Designing a minibinder for the LarC family nickel insertion protein of Negativicoccus succinicivorans

Target sequence: MERALYLDPVSGISGNMFVGVLLDLGVPQIWLINELQKLGLDDYELIFEKVNKRGITATYFNVDVKETTTHRHLPDILTILARADWSGSAKQRAVSIFWSLALAESRAHGIAPEDVHFHEVGAVDCIIDCASIALGLEYLDIDIVLTGPVATGSGTIRAAHGELSVPAPATQFLLQGFPTITGTPDYELTTPTGAAALATFAVPVEKRPSELVIDRVGYGAGTYDLAASNTLGGYYGQLLPVQRWQVPAPYIFGQNP

Starting binder: MSEIVEEFIEENKDDFDNFPDFDLYEKFLEKLRKQAPGITDEDAHRQWRRVMRIAFIRNRRRR

Computed backbone of the complex, before any changes:
């Protein structure tokens, strides 16, 4: 049996929402703060709140950035992560999210991955969100992440380079191979950071598998105040082994060799 | 492609104990483009993501 997390991004997913789920599932705030201090970054403050989104109590996580002039490229970020006093596994999780994000942005802007700037997603808040996802997955010892269909949003948003369609090009590249739904128009329901986390860790499924024996449920709050709840649900537990020969017999065409 | 990815991971297994870096990325692209010279950048980067995923799974199983 493997430890699994099923994510239900019917209202989308952002880095903040993912961290919120992990905190709501029991990643301790104090532990996370102490681990993040090992990055040697100090131009931010963390926000931890319990909020109610249309009847759902969820954890809101956010990074309040004090400085916006620091410019970091992918190699700089990988150097910061390499120096952190974390397990190799935690470092690999974090590095992989940044590789996914950088490769998508590289394609979106037509530049080499080493030249990708993280200005548009806020360098410090992007680093802290991705590191917190990696640390939270490591803390909960999660082997596999599963995701249902991903709400993207639609319409346009204003970005540093002008008006952009929703989902952003990087988000679209990251979600290749994932079932998507539109969700609420004129909102960026899934951000590049959220999509990068899914692209890095998640296996897409049509719905929560019955093989997942749920131990805990957690909710991460989004930033938008929507007519429906703006939360990401996380179902944490153990995934029973799926054997190729255990499909119900009436539906096993050609599977009984 | 699958054979190229598995070969690269085995050839560089001692370097994957911590995390993939730019040196490994560049080595992988050199190997991949030599053995599949018509590969697009998009497809090459897709294979790099597979390298990272397989290396991660392998390192967790060594724990």
């Amino acid at each position: 049996m493997e430890r699994a997390l099923y994510l239900d991004p019917v209202s989308g997913i952002s880095g903040n929402m993912f961290v919120g789920v992990l905190l709501d599932l029991g990643v301790p705030q104090i532990w996370l703060i102490n681990e993040l201090q090992k990055l040697g970054l100090d131009d931010y403050e963390l926000i931890f709140e319990k909020v109610n989104k249309r009847g759902i109590t969820a954890t809101y996580f956010n990074v309040d950035v004090k400085e916006t002039t620091t410019h970091r490229h992918l190699p700089d970020i990988l150097t910061i992560l390499a120096r952190a006093d974390w397990s190799g596994s935690a470092k690999q999780r974090a590095v992989s999210i940044f590789w996914s994000l950088a490769l998508a942005e590289s394609r979106a802007h037509g530049i080499a991955p080493e030249d990708v700037h993280f200005h548009e997603v806020g360098a410090v808040d992007c680093i802290i969100d991705c590191a917190s996802i990696a640390l939270g997955l490591e803390y909960l010892d999660i082997d596999i992440v599963l995701t249902g269909p991903v709400a993207t949003g639609s319409g346009t948003i204003r970005a540093a380079h002008g008006e952009l369609s929703v989902p952003a090009p990087a988000t679209q590249f990251l979600l290749q191979g994932f079932p998507t739904i539109t969700g609420t128009p004129d909102y960026e329901l899934t951000t590049p950071t959220g999509a990068a986390a899914l692209a890095t860790f998640a296996v897409p499924v049509e719905k929560r598998p019955s093989e997942l024996v749920i131990d805990r449920v957690g909710y991460g709050a989004g930033t938008y105040d929507l007519a429906a709840s703006n939360t990401l649900g996380g179902y944490y537990g153990q995934l029973l082994p799926v054997q190729r020969w255990q499909v119900p017999a009436p539906y096993i065409f050609g599977q009984n060799p | 492609m699958s054979e190229i990815v598995e070969e690269f991971i085995e050839e560089n297994k001692d370097d994957f104990d911590n995390f993939p870096d730019f040196d490994l990325y560049e080595k992988f692209l050199e190997k991949l483009r030599k053995q599949a010279p018509g590969i697009t950048d998009e497809d090459a980067h897709r294979q790099w993501r597979r390298v990272m995923r397989i290396a991660f799974i392998r390192n967790r199983r060594r724990r």

All structures and binding effects described here are computed predictions, and none has been measured.

The first candidate carries His45→Asp/Met52→Leu/Phe56→Leu in the binder's third helix. His45 rests on the target's Leu103, Met52 on its Trp99, and Phe56 on its Ser89, Gln92 and Arg93. Does this tend to improve or spoil binding?

Prediction: It tends to improve it, and the candidate becomes the current lead. Asp45 keeps the old contact and forms a salt bridge with target Arg107, while binder Glu42 loses its own. Both leucines keep their predecessors' partners, and Leu52 adds target Ser96. Charge pairing and snugger packing may both help, but their shares cannot be separated.

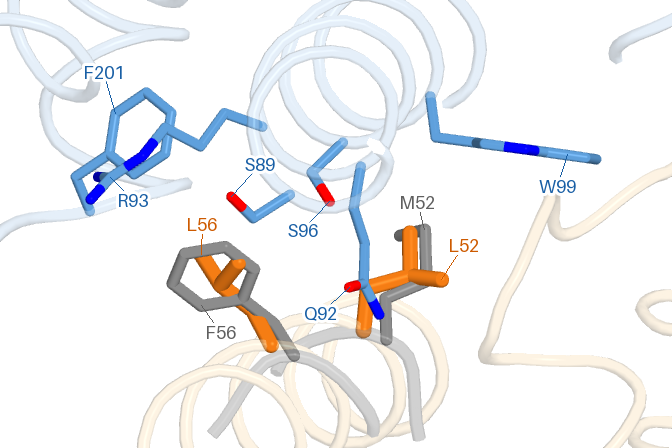
Phe56→Leu and Met52→Leu near target Gln92, Arg93, Ser96 and Trp99, with old side chains gray, new ones orange and target residues blue. These views use one predicted model apiece and draw its polar contacts as dashes; the text goes by what most predictions agree on, which may be fewer bonds.

Tyr25, in the binder's second helix, lies against target Trp99, Leu103 and Pro113. In which direction does Tyr25→Ile shift affinity?

Prediction: Sharply downward, with no reliable bound structure. Isoleucine is hydrophobic but short and branched, so this patch seems to need something more specific to tyrosine.

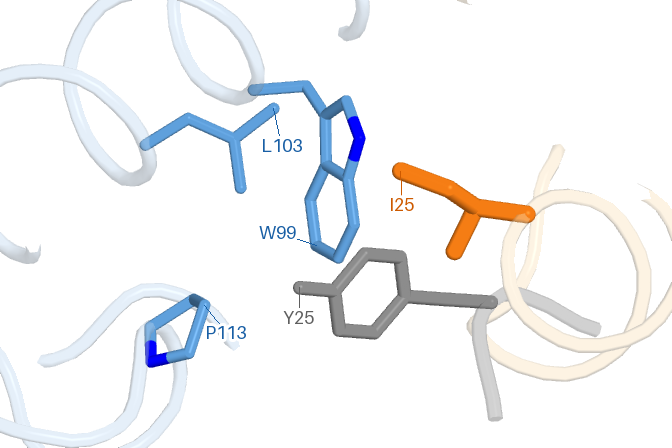
Tyr25→Ile beside target Trp99, Leu103 and Pro113.

Binder Phe16, in the first helix, grazes target Gln92. Phe19, in the following loop, covers target Leu78, Leu81, Ala82 and Val95, and Tyr25 sits as before. Would you expect Phe16→Val/Phe19→Ile/Tyr25→Pro to loosen the binder's hold?

Prediction: Yes, greatly, and the binder cannot be placed with confidence. Proline removes the tyrosine ring and can disrupt a helix, making it a likely culprit, though three changes are mixed here.

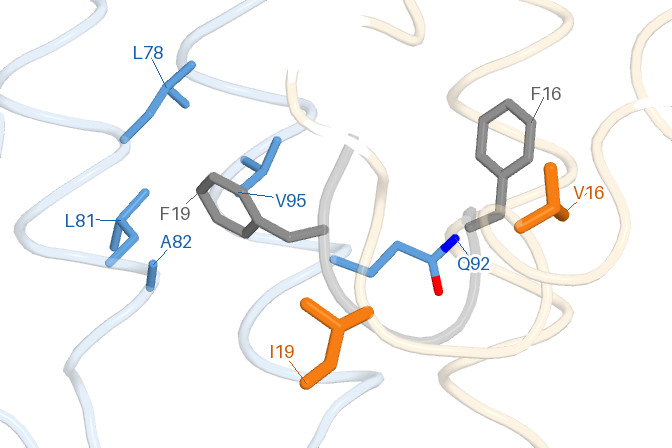
Phe19→Ile and Phe16→Val, overlaid on the earlier design's pose, near target Leu78, Ala82, Gln92 and Val95.

Binder Phe19 covers that same hydrophobic patch, Glu26 sits near the like-charged target Glu114, and Leu52 touches target Ser96 and Trp99. After Phe19→Gln/Glu26→Asp/Leu52→Glu, how well does the binder bind?

Prediction: Probably far less well, with no dependable pose. Two hydrophobic contacts turn polar or charged, which is plausibly costly, and Asp26 retains the negative charge.

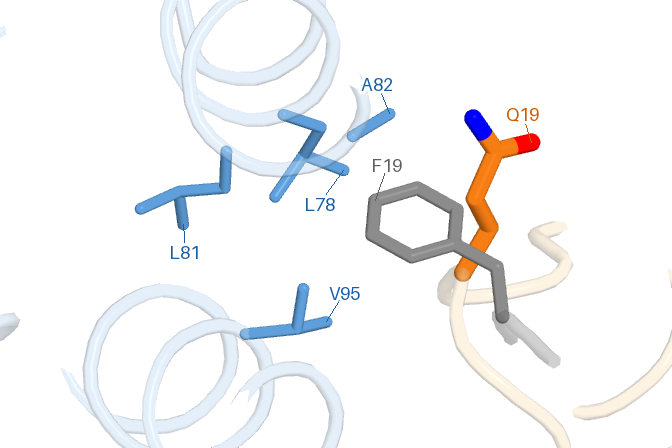
Phe19→Gln beside target Leu78, Leu81, Ala82 and Val95.

Phe22, in the binder's second helix, contacts target Leu74, Pro75, Leu78, Trp99, Pro113 and Glu114. Is Phe22→Tyr affinity-enhancing, affinity-reducing or affinity-neutral?

Prediction: Roughly affinity-neutral, so the current lead stays. Tyr22 keeps only Trp99 and Glu114, which suggests that the other contacts add little.

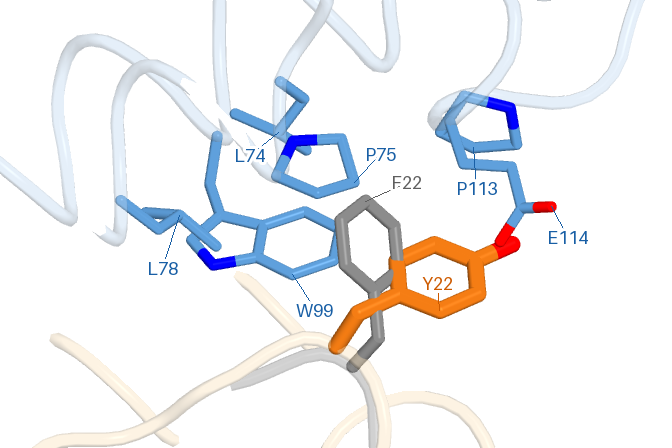
Phe22→Tyr among target Leu74, Pro75, Leu78, Trp99, Pro113 and Glu114.

Binder Tyr25 lies on the target's Trp99 patch, Asp45 pairs with target Arg107, and Arg49 touches target Ser100. Does Tyr25→Glu/Asp45→Arg/Arg49→Asn outperform the current lead at binding?

Prediction: No, it underperforms badly and yields no trustworthy complex. Glu25 would put a charge on a hydrophobic surface, and Arg45 would face another arginine. Either could explain the result, and Asn49's effect is unknown.

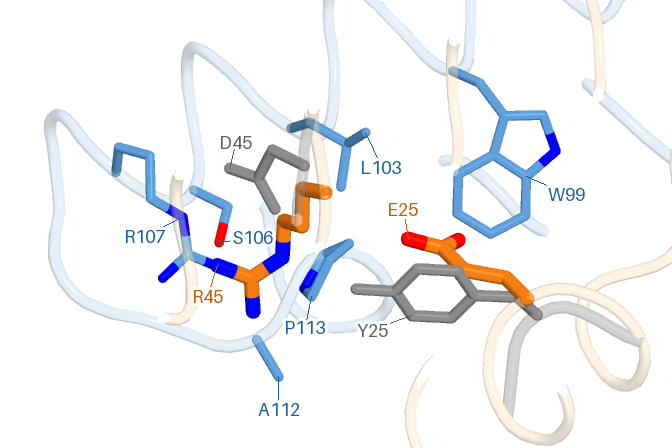
Tyr25→Glu and Asp45→Arg, overlaid on the earlier design's pose, near target Trp99, Leu103, Arg107 and Pro113.

Binder Phe19 sits by target Leu78 and Val95, and Tyr25 by target Trp99, Leu103 and Pro113. Does Phe19→Met/Tyr25→Phe tend to improve or spoil binding?

Prediction: It tends to spoil it severely, leaving the pose uncertain. Both replacements are hydrophobic, and Phe25 lacks only a hydroxyl. That hydroxyl may matter, but this pair alone cannot show it.

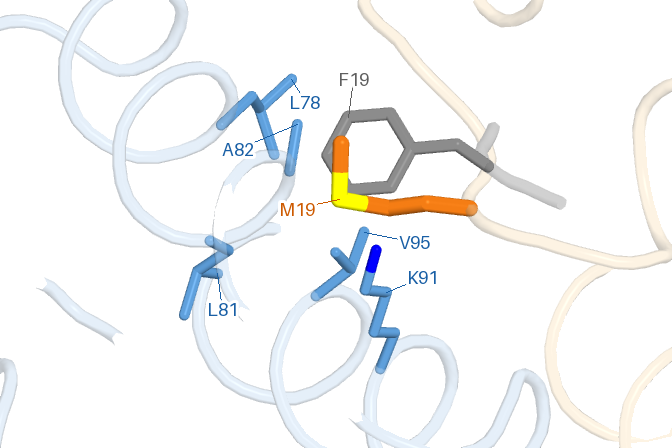
Phe19→Met near target Leu78, Ala82, Lys91 and Val95.

Binder Asp21, in the loop, skims target Trp99. On the third helix, Ala55 skims target Gln92, and Leu56 lies on target Ser89, Gln92 and Arg93. Which way does Asp21→Asn/Ala55→Val/Leu56→Trp shift affinity?

Prediction: Downward, and the candidate is dropped. Trp56 keeps those contacts and adds a hydrogen bond to Ser89, while Asn21 and Val55 stay marginal. The contacts do not explain the decline, though tryptophan may be too bulky.

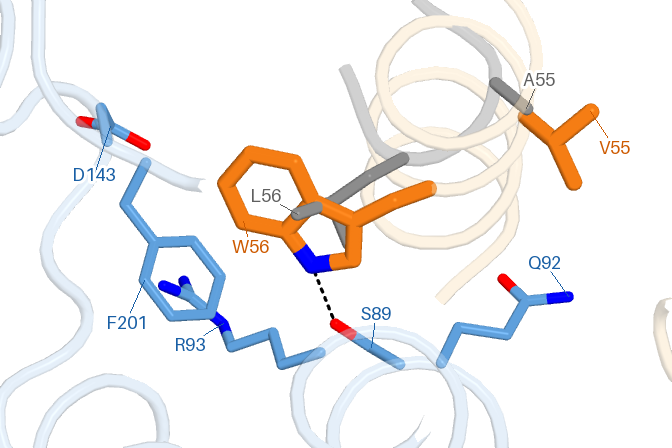
Leu56→Trp and Ala55→Val near target Ser89, Gln92 and Arg93.

Binder Asp41, on the third helix, forms a salt bridge with target Arg107, while Tyr25 and Leu56 rest by target Trp99 and Gln92 respectively. Would you expect Tyr25→Glu/Asp41→Glu/Leu56→Gly to loosen the hold?

Prediction: Yes, drastically, and no credible binding mode emerges. Glu41 preserves its charge, so the likelier causes are the missing tyrosine and Gly56, which offers no side chain and tends to destabilize helices.

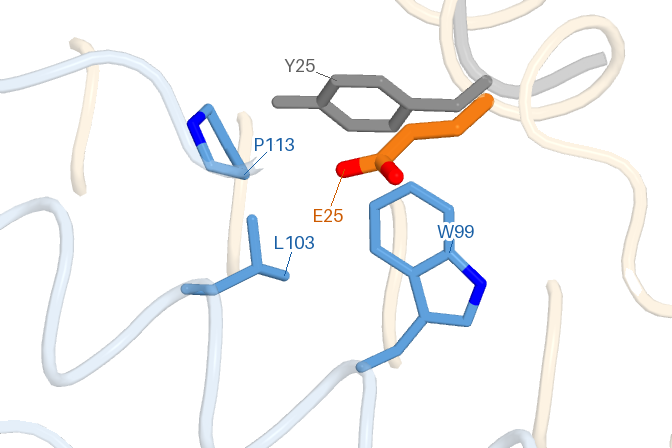
Tyr25→Glu, overlaid on the earlier design's pose, beside target Trp99, Leu103 and Pro113.

Binder Phe22 spans the target surface from Leu74 and Pro75 to Trp99 and Glu114, and binder Glu26 lies near that same glutamate. After Phe22→Leu/Glu26→His, how well does the binder bind?

Prediction: Probably better than before, and both changes enter the current lead. Leu22 touches just target Pro75, Trp99 and Glu114, while His26 hydrogen-bonds to Glu114. Trading repulsion for a hydrogen bond is an appealing explanation, although neither change is tested alone.

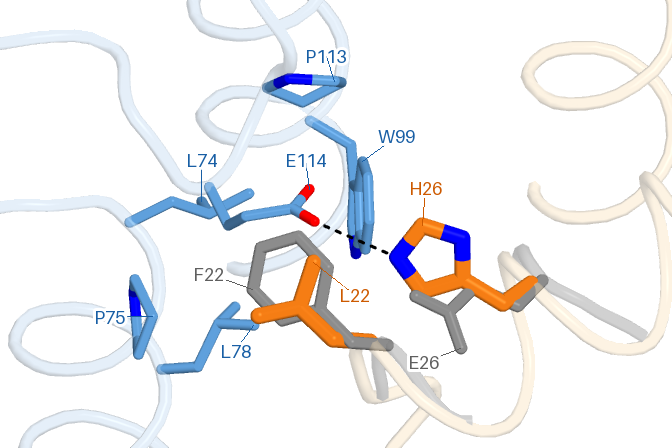
Phe22→Leu and Glu26→His near target Pro75, Trp99 and Glu114.

Binder Phe19 now contacts target Leu78, Ala82 and Val95. Is Phe19→Met affinity-enhancing, affinity-reducing or affinity-neutral?

Prediction: About affinity-neutral, and it is not kept. Met19 gives up Leu78 and reaches target Lys91, so a flexible hydrophobic chain appears adequate. This points to Tyr25→Phe as the trouble in the earlier pair, though the lead has since changed.

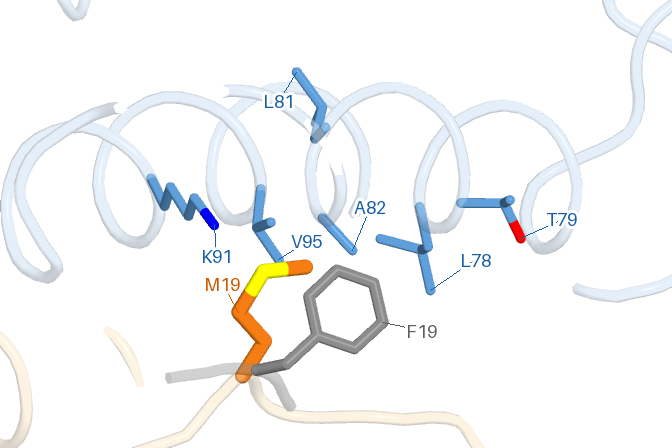
Phe19→Met near target Leu78, Ala82, Lys91 and Val95.

Asn59, late in the binder's third helix, hydrogen-bonds to target Gln92. Does Asn59→Leu outperform the current lead?

Prediction: Yes, it outperforms and takes over as the current lead. Leu59 lies against target Ser89 and Gln92, and binder Glu42 gains contact with target Phe173. An exposed hydrogen bond competes with water, so leucine's packing and preference for helices may be worth more.

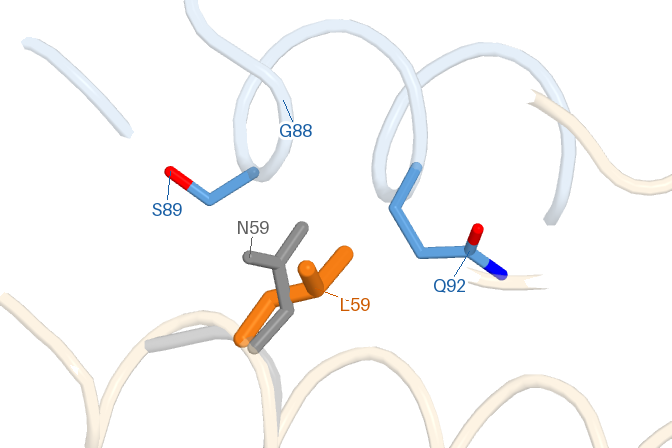
Asn59→Leu beside target Gly88, Ser89 and Gln92.

Binder Phe19 covers target Leu78, Leu81, Ala82 and Val95, and Glu42 touches target Phe173. Does Phe19→Leu/Glu42→Asp tend to improve or spoil binding?

Prediction: It seems to do neither, so the current lead stands. Leu19 meets target Ala82, Lys91 and Val95, while the shorter Asp42 only brushes the target. Binder Pro20 gains a backbone hydrogen bond to target Trp99, and binder Arg46 loses a hydrogen bond to target Gln176. These small shifts may cancel.

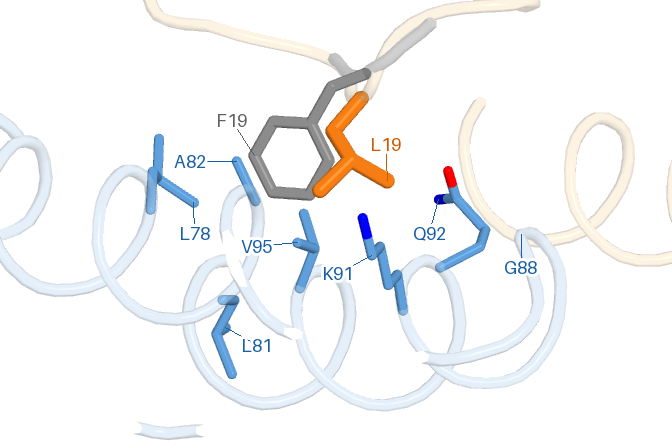
Phe19→Leu near target Ala82, Lys91 and Val95.

On the binder's third helix, Trp48 leans on target Trp99, and Arg53 hydrogen-bonds to the backbone of target Ala199 and Thr200. In which direction does Trp48→Ile/Arg53→Lys shift affinity?

Prediction: Steeply downward. Ile48 touches target Leu103 instead of Trp99, and Lys53 loses the hydrogen bonds. Binder Tyr25 also loses Leu103, and Asp41 loses target Arg107. The large ring, arginine's forked hydrogen-bonding tip, or both may keep the binder seated.

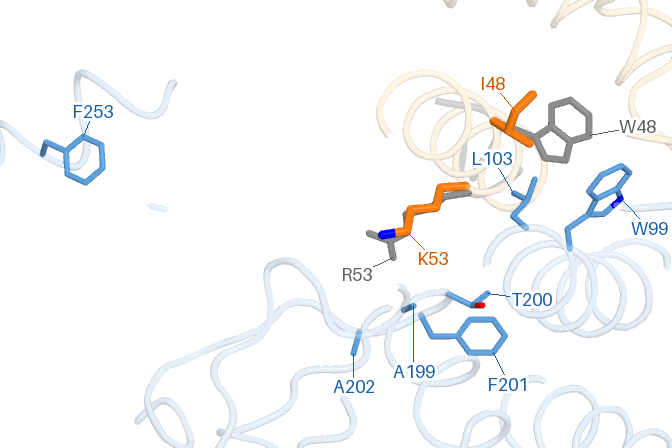
Arg53→Lys and Trp48→Ile near target Trp99, Leu103, Ala199 and Thr200.

Binder Ser2 and Gln35, in the first and second helices, make no lasting target contact, while Phe19 covers its usual patch. Would you expect Ser2→Glu/Phe19→Ile/Gln35→Arg to loosen the hold?

Prediction: No, it tightens it, and all three changes join the current lead. Ile19 contacts target Leu78, Ala82, Lys91 and Val95, and binder Pro20 gains a backbone hydrogen bond to target Trp99. Isoleucine may seat the loop better, although Glu2 and Arg35, still without steady contacts, could contribute indirectly. Its earlier poor showing probably reflects the accompanying changes.

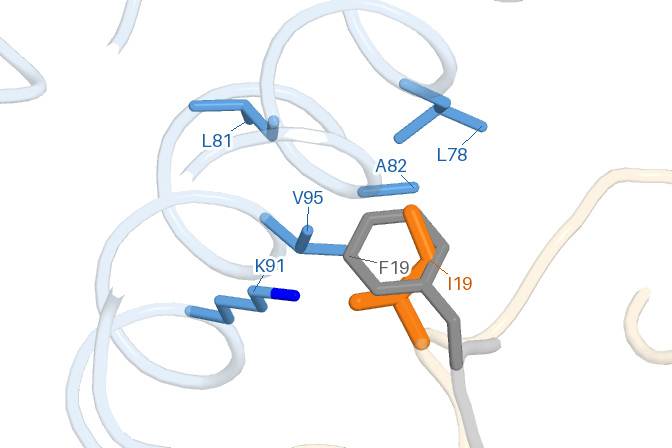
Phe19→Ile beside target Leu78, Ala82, Lys91 and Val95.

Binder Ile4 and Asn12, in the first helix, and Asn18, in the loop, have no stable target partners. After Ile4→Val/Asn12→Tyr/Asn18→Lys, how well does the binder bind?

Prediction: Probably about as well as before, and the changes are set aside. The new residues find no partners either, which likely explains the indifference.

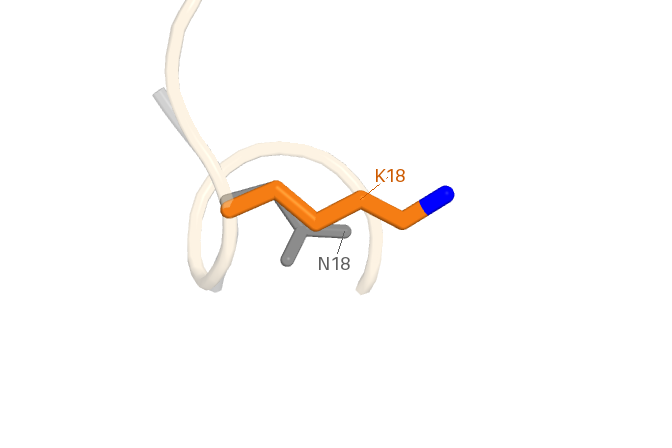
Asn18→Lys, with no target residue close enough to be drawn.

Binder Glu2 has no steady partner, and Ala55 grazes target Gln92. Binder Leu52 rests on target Ser96 and Trp99 and makes a backbone hydrogen bond to Gln92. Is Glu2→Phe/Leu52→Tyr/Ala55→Phe affinity-enhancing, affinity-reducing or affinity-neutral?

Prediction: Affinity-reducing, so the current lead remains. Tyr52 gains hydrogen bonds to target Ser100 but loses the one to Gln92, while Phe2 and Phe55 add no real contact. Binder Ile19, Tyr25 and Asp45 each lose some packing, suggesting that the extra bulk nudges the binder out of position.

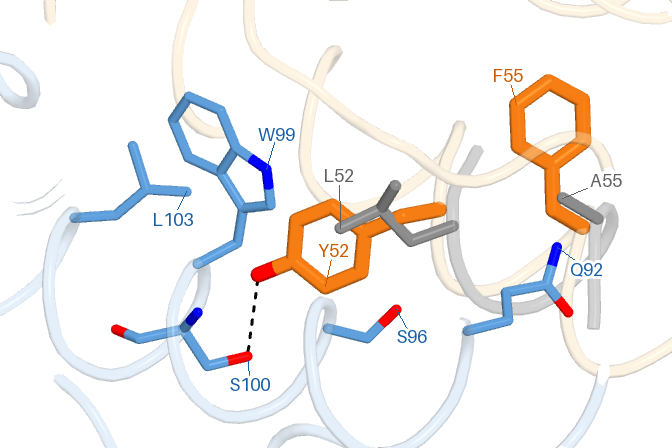
Leu52→Tyr and Ala55→Phe near target Gln92, Ser96, Trp99 and Ser100.

The best design overall carries Ser2→Glu/Phe19→Ile/Phe22→Leu/Glu26→His/Gln35→Arg/His45→Asp/Met52→Leu/Phe56→Leu/Asn59→Leu. It is predicted to bind far better than the starting binder, and its interface is modelled with confidence.

Final binder: MEEIVEEFIEENKDDFDNIPDLDLYHKFLEKLRKRAPGITDEDADRQWRRVLRIALIRLRRRR

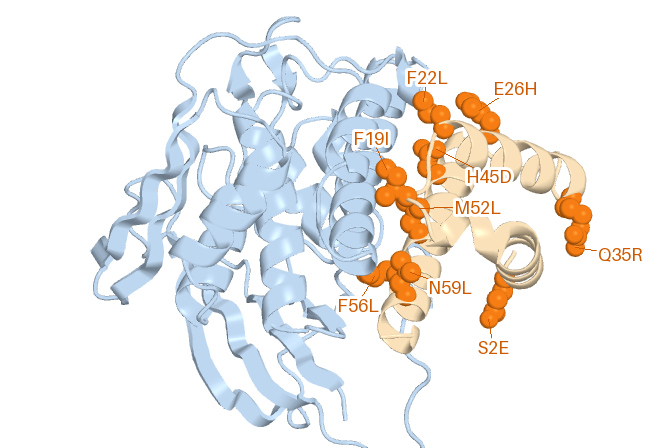
The whole final complex, with the target pale blue, the binder pale orange and side chains that differ from the start as orange spheres.

The predictions favor a binder that surrounds target Trp99 with Leu22, Tyr25, Trp48 and Leu52. Tyr25 looks the least replaceable, since every candidate lacking it fares far worse. Trp48 and Arg53 also seem worth keeping, though they are only tested together. Binder position 19 suits a hydrophobic side chain against target Ala82 and Val95, with isoleucine in the best design, and leucines at 56 and 59 suit the surface around target Ser89 and Gln92.

Around this core, the predictions favor complementary polar groups: binder His26 by target Glu114, and binder Asp41 and Asp45 by target Arg107. Binder Arg60 and Arg63 face the target's acidic Glu138, Asp141 and Asp143, but are never varied. Judging from combined changes, the things to avoid are charges on the hydrophobic patches, like charges facing Arg107 or Glu114, proline or glycine at helical contacts, and bulky rings at binder positions 52, 55 and 56, even when they add a hydrogen bond.